The target is an anti-sigma factor antagonist from Mycobacteriaceae.

Target sequence: MPDESNITDEVILPPECVVEEKWIDRVVVVSAAGTVDMLTSPKLEERINAAVAQKPAALVVDLTDVEFLASAGMSVLIAAHQQTPEGVVFAVVADGPVTGRPLKLVGVADIVDVYPTLDEALAKLAA

Starting minibinder sequence: SNDVEETEEELEAYRRHFEFLIRDAKFLIDYLQNEGPDPDVLLYARKIYRRILEILEEMPKAFLRKYPKHVKDLKENGDILIKLIEAN

Predicted complex (target, then binder):
Amino acid sequence: MPDESNITDEVILPPECVVEEKWIDRVVVVSAAGTVDMLTSPKLEERINAAVAQKPAALVVDLTDVEFLASAGMSVLIAAHQQTPEGVVFAVVADGPVTGRPLKLVGVADIVDVYPTLDEALAKLAA
Amino acid sequence: SNDVEETEEELEAYRRHFEFLIRDAKFLIDYLQNEGPDPDVLLYARKIYRRILEILEEMPKAFLRKYPKHVKDLKENGDILIKLIEAN
């Protein structure tokens, strides 16, 4: 069956972003994978807001599997930090050239706590 | 006006996207001009440039008509960015 589409060369599919939630005791970990930019960051933001509404002791945004983080995604992290209720700890997990380095480069790591691994973030929260 | 809300909301989303990418490009241009080559920054800059090309290709014609300055600014900064990437 031949393909009925004639726009294959010009079809630009939206980037994919997968967001998952898991709990470790009273710490909620919101994990993102794929691309976090202006098109996909609302999905991350909505999941963060939903997680905060469950009144955790801490919120960790884990970007380990993120392949590309544009400044629009970084803005979601800053806004989430600012909107996190008093008494709830906020942290980000990011390392390497596509997340950790850009966060340090643009100065987000001066505003929010960034850890290279989930284990390190969780260890700091327990202290 | 109910009939215009969806079109203006869509164009506003593109405007914000353009503004973020222009900011990203300008930041990287300044970095590459002043700090020298860094493999991590060059990799990130190539990813930003690729996104710039994609949005310039996919933007609706209505956006180009309403926000020609945003389109011009992004094209200009994208052109500067790729030249700096290729020079390093």

All the structures and binding effects described here are computed predictions, and nothing has been measured.

The first trial makes the replacement p.Glu54Tyr in the binder's second helix, where the glutamate has no lasting contact with the target. The variant ranks about level with the starting design, which remains the parent sequence, the best design so far. Tyr54 does reach target Ile12, but this added contact apparently counts for little.

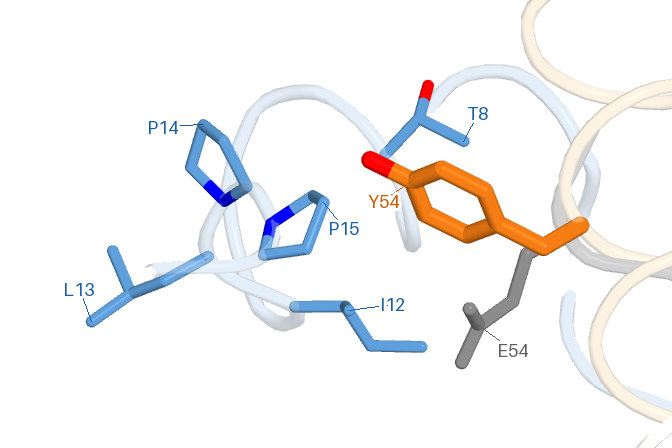
The p.Glu54Tyr site, with the old side chain in gray, the new one in orange, and target Thr8, Ile12, Leu13, Pro14 and Pro15 in blue. Each close-up shows one of several predicted models, with close polar atoms joined by dashes; only those that persist from model to model count as bonds in the text.

Next comes p.Phe20Asn in the first helix, where the phenyl ring lies against target Met38, Ser71 and Ala72. This ranks better and becomes the parent sequence. Asn20 still meets Met38 and Ala72 and now hydrogen-bonds to Ser71. Nearby, binder Asp24 settles against that serine and bonds to its backbone, while binder His17 reaches target Asp37. A smaller, polar side chain probably lets this stretch of helix seat more closely.

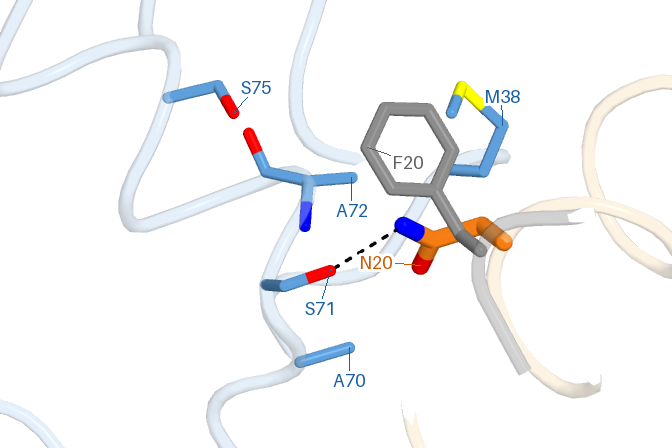
The replacement p.Phe20Asn among target Met38, Ala70, Ser71, Ala72 and Ser75.

One helical turn earlier, p.Arg16Val replaces an arginine that rests on target Met38. The result ranks far worse, and the binder can no longer be placed reliably on the target. Valine may be too short to cover the methionine as the arginine's long stem can, and its beta-branched shape is less comfortable in a helix.

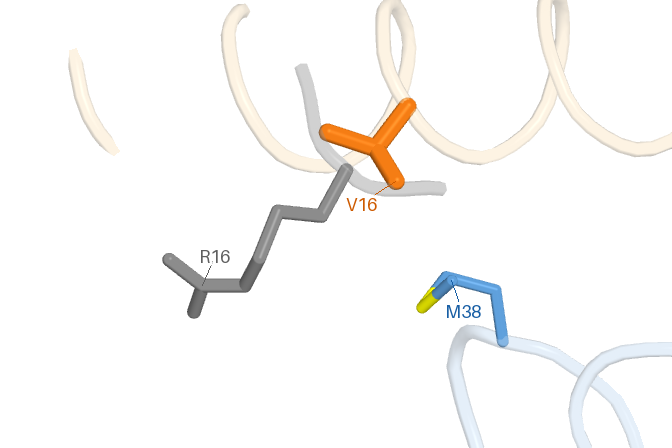
The replacement p.Arg16Val beside target Met38.

The fourth trial combines p.Arg23Ala, p.Asp38Leu and p.Asp40Glu. In the parent sequence, Arg23 only grazes target Ser71, the loop residue Asp38 forms a salt bridge with target Arg101, and Asp40, early in the second helix, lies against target Pro97 and Arg101. Together they rank far worse, with no dependable model of the complex. Leucine cannot keep the salt bridge, which is a plausible cost, but the three effects cannot be separated.

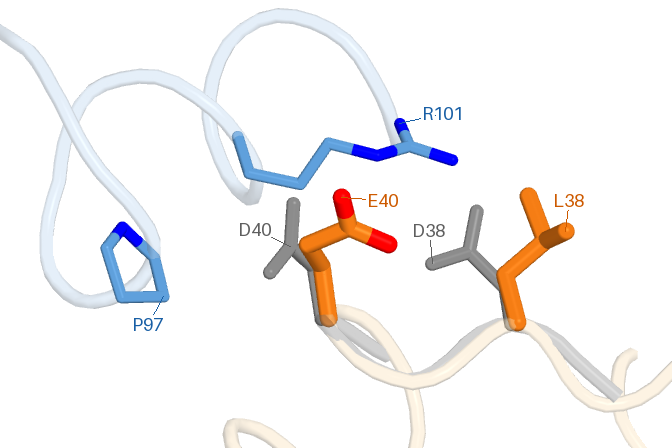
The replacements p.Asp40Glu and p.Asp38Leu near target Pro97 and Arg101, with the variant overlaid on the earlier design's pose.

In the second helix, p.Leu43Ile exchanges a leucine touching target Pro97 for its isomer. The design ranks far better, and the replacement is carried forward. Ile43 touches the same proline, and binder Val41 gains contact with target Arg101. The different branching may fit the proline ring more snugly, although so modest a change in contacts does not explain so large a gain.

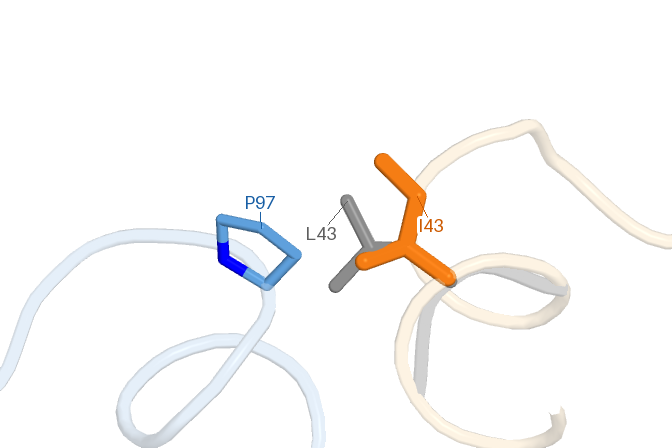
The replacement p.Leu43Ile at target Pro97, with the old binder overlaid on the new pose.

With p.Asp38Ala, the binder's loop gives up the carboxylate that pairs with target Arg101. This variant ranks worse. Ala38 makes no persistent contact, and binder Asp40 takes over the salt bridge. The neighboring acid may cushion the loss, but it does not seem to make up for the original pairing.

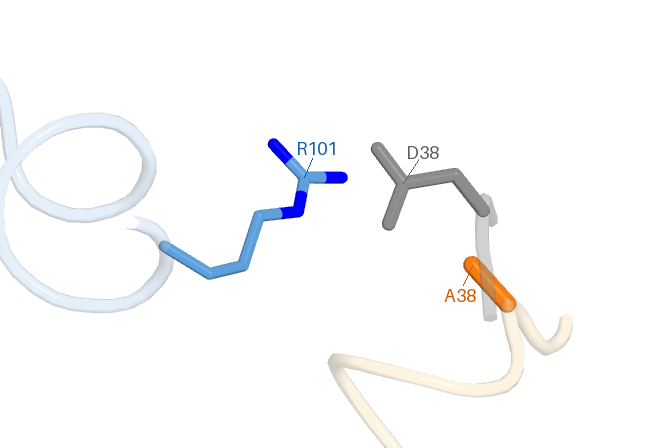
The replacement p.Asp38Ala next to target Arg101.

The seventh trial brings together p.His17Tyr, p.Asn20Tyr and p.Tyr44Ile. Binder His17 sits against target Asp37, Met38 and Leu39, and binder Asn20 touches target Met38 and Ala72 while bonding to Ser71. From the second helix, Tyr44 bonds to the backbone of target Leu69 and leans on Pro102. The combination ranks far worse and leaves the binding geometry uncertain. Isoleucine has no hydroxyl for that backbone bond, and the new tyrosines could crowd the first helix; either or both may contribute.

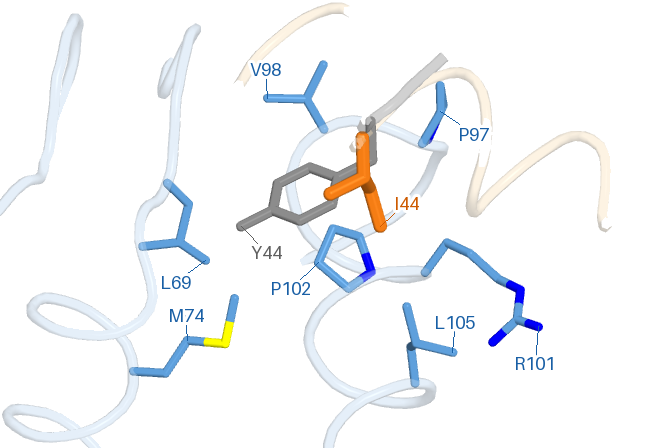
The replacement p.Tyr44Ile, overlaid on the earlier design's pose, among target residues including Leu69, Met74, Val98 and Pro102.

Three exchanges between acids follow: p.Glu19Asp, p.Asp24Glu and p.Asp73Glu. Binder Glu19 in the first helix and Asp73 in the fourth have no regular target partner, whereas Asp24 hydrogen-bonds to both the side chain and the backbone of target Ser71. Although every charge is preserved, the variant ranks far worse and yields no trustworthy complex. The extra methylene at position 24 is the natural suspect, since hydrogen bonds depend on exact reach, but the other replacements could affect the binder's fold.

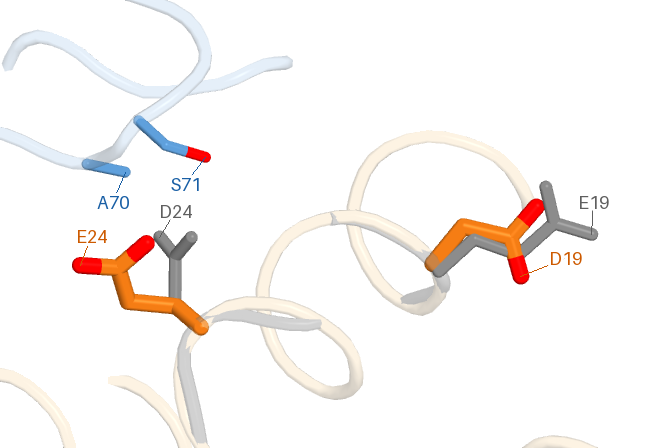
The replacements p.Asp24Glu and p.Glu19Asp with target Ala70 and Ser71, overlaid on the earlier design's pose.

The ninth trial tests p.Asp40Pro, at the aspartate lying against target Pro97 and Arg101. It ranks far worse than the parent sequence. Pro40 keeps both neighbors, while binder Asp24 loses its close packing with target Ser71. Removing a negative charge beside the arginine may matter, as may proline's constraint on the backbone; the local contacts alone give no answer.

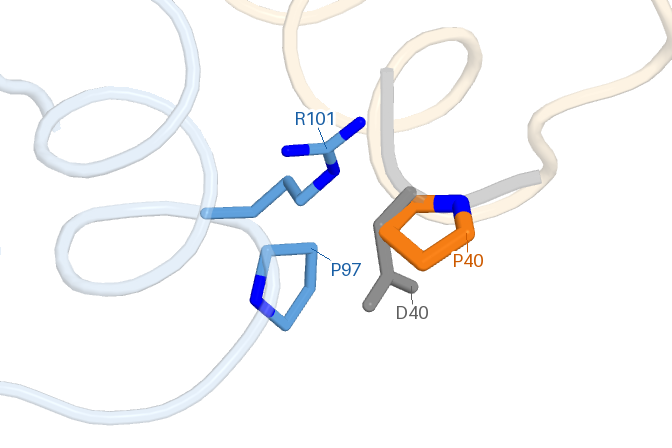
The replacement p.Asp40Pro with target Pro97 and Arg101.

Another trial joins p.Arg16Tyr, p.His17Lys and p.Asp38Glu. The binder's arginine and histidine normally cover the target loop around Met38, and its aspartate pairs with target Arg101. This set ranks far worse, and no clear docking arrangement emerges. Lysine may be a poor substitute for the flat histidine ring, and tyrosine or glutamate may have the wrong shape or reach, but none is tested alone here.

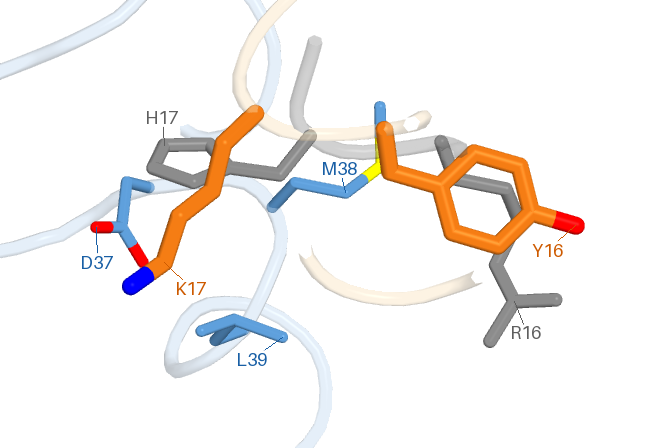
The replacements p.His17Lys and p.Arg16Tyr beside target Asp37, Met38 and Leu39.

The eleventh trial makes p.Arg16Trp, p.Asp24His and p.Asp40Ile, at residues that respectively touch target Met38, bond to target Ser71, and adjoin target Pro97 and Arg101. Again the design ranks far worse, with a placement too uncertain to read contacts from. Histidine is unlikely to reproduce the aspartate's bonding to the serine, though with separate patches altered at once the cause stays open.

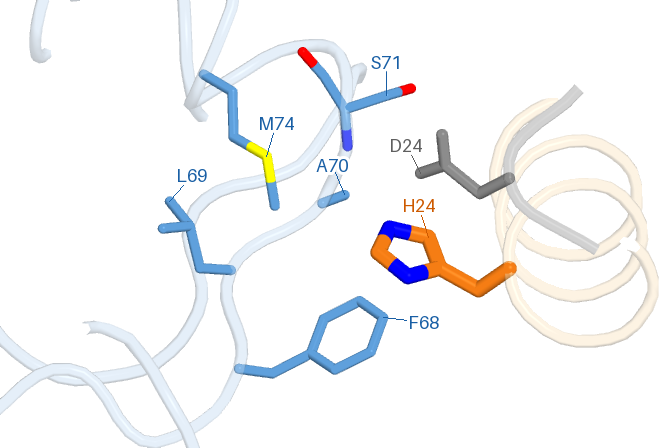
The replacement p.Asp24His with target Phe68, Leu69, Ala70, Ser71 and Met74.

Toward the end of the first helix, p.Tyr31Lys replaces a ring resting on target Leu105. Here the ranking is far worse. Lys31 still touches the leucine, but the binder shifts on the target. Its salt bridge to target Arg101 passes from Asp38 to Asp40, which leaves target Pro97, and binder Asp24 no longer nestles against target Ser71. Losing the broad ring and putting a positive charge near the arginine could both unsettle this end of the interface.

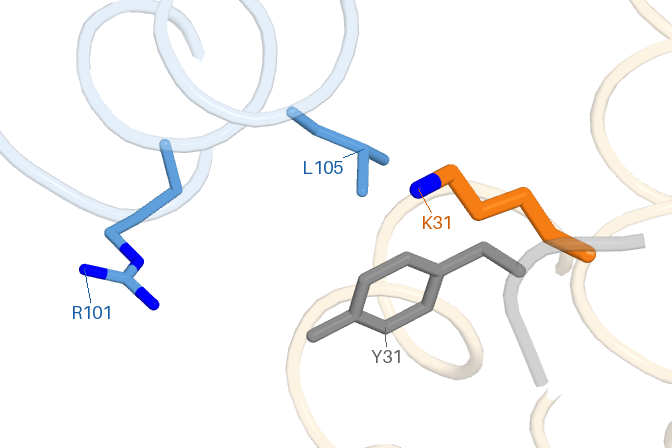
The replacement p.Tyr31Lys near target Arg101 and Leu105.

With p.Asp40Tyr, the run returns to the binder aspartate beside target Pro97 and Arg101. The variant ranks far worse, even though Tyr40 keeps those contacts and adds target Gly96. As with proline, the missing charge is a reasonable explanation, and extra contact surface does not appear to compensate.

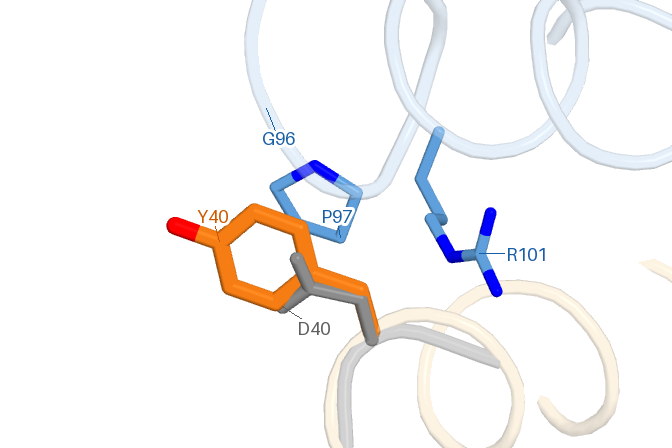
The replacement p.Asp40Tyr with target Gly96, Pro97 and Arg101.

The fourteenth trial, p.His17Arg, changes the histidine lying across target Asp37, Met38 and Leu39. It too ranks far worse. Arg17 keeps Met38 and Leu39 but loses Asp37. Binder Arg51 trades its salt bridge with that aspartate for a hydrogen bond to target Thr35, and binder Lys47 picks up target Val98. Meanwhile, binder Asn20 and Asp24 lose packing against target Ala72 and Ser71, respectively. The long, charged side chain seems to disturb an arrangement that the compact ring supports.

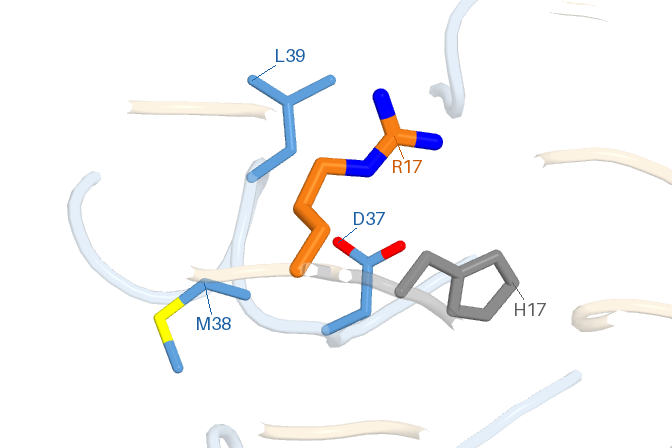
The replacement p.His17Arg at target Asp37, Met38 and Leu39.

Then come p.Glu6Leu, p.Ala13Leu and p.Ile48Thr. Glu6, in a binder loop, just brushes target Val11; Ala13, in the first helix, scarcely reaches target Leu39; and Ile48, in the second, sits against target Phe68. The trio ranks better, and all three enter the parent sequence. Leu6 has no stable contact, Leu13 now packs against Leu39, and Thr48 stays on Phe68. Binder Tyr44 also gains Phe68, and binder Pro60 meets target Ile12. The hydrophobic pairing of leucines is an appealing explanation, but the gain can only be assigned to the set.

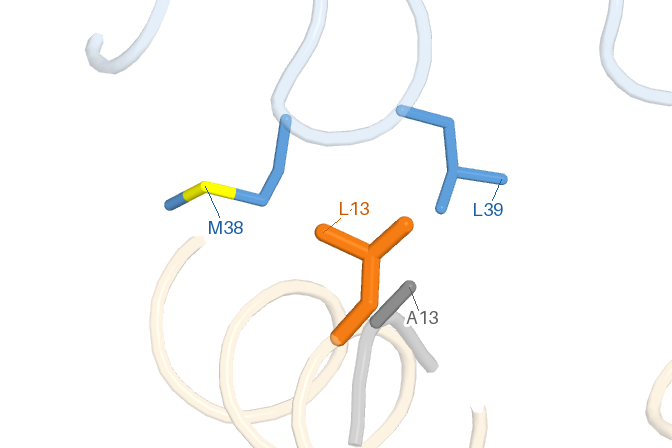
The replacement p.Ala13Leu beside target Met38 and Leu39.

The sixteenth trial combines p.His17Val, p.Asp24Val and p.Thr48Phe, at residues that engage the target's Asp37 to Leu39 loop, Ser71 and Phe68, respectively. This ranks far worse, and the complex cannot be modelled with confidence. Valine's side chain cannot hydrogen-bond to the serine, two valines may weaken the first helix, and the new phenylalanine may be too bulky, but their shares are unknown.

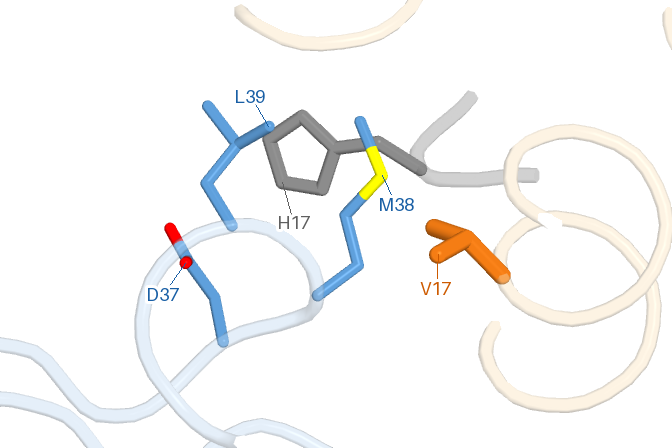
The replacement p.His17Val with target Asp37, Met38 and Leu39.

The best design overall is therefore that of the fifteenth trial, carrying p.Glu6Leu, p.Ala13Leu, p.Phe20Asn, p.Leu43Ile and p.Ile48Thr. It ranks far better than the start, and its interface is predicted with confidence.

Final sequence: SNDVELTEEELELYRRHFENLIRDAKFLIDYLQNEGPDPDVLIYARKTYRRILEILEEMPKAFLRKYPKHVKDLKENGDILIKLIEAN

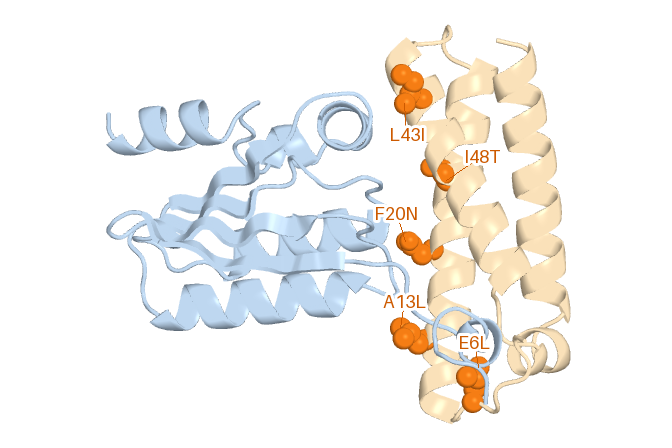
The whole final complex, with the target in pale blue, the binder in pale orange, and side chains that differ from the start as orange spheres.

The predictions favor a binder that presents two helices and their connecting loop to this target. Along the first helix, they prefer a long arginine at 16 and a compact histidine at 17 over target Met38, followed by short hydrogen-bonding side chains, Asn20 and Asp24, at target Ser71. The binder's aromatic Phe27 and Tyr31 cover target Leu105. Around target Arg101 and Pro97, the preference is for aspartates at 38 and 40 and isoleucine at 43. Further along the second helix, Tyr44 bonds to the backbone of target Leu69 and Arg51 pairs with target Asp37, and both join binder Lys47 and Thr48 around target Phe68. Support for binder Leu13, Asp24, Tyr44 and Thr48 comes from contacts and combined replacements, and for Phe27, Lys47 and Arg51 from contacts alone.

The predictions argue against removing the acids near target Arg101, and against valine at binder position 16, arginine at 17, a bulky ring at 20 or lysine at 31. Added contact is not enough in itself, as the tyrosines at 40 and 54 show: the modelled interface favors side chains whose length, shape and charge also leave their neighbors' interactions intact.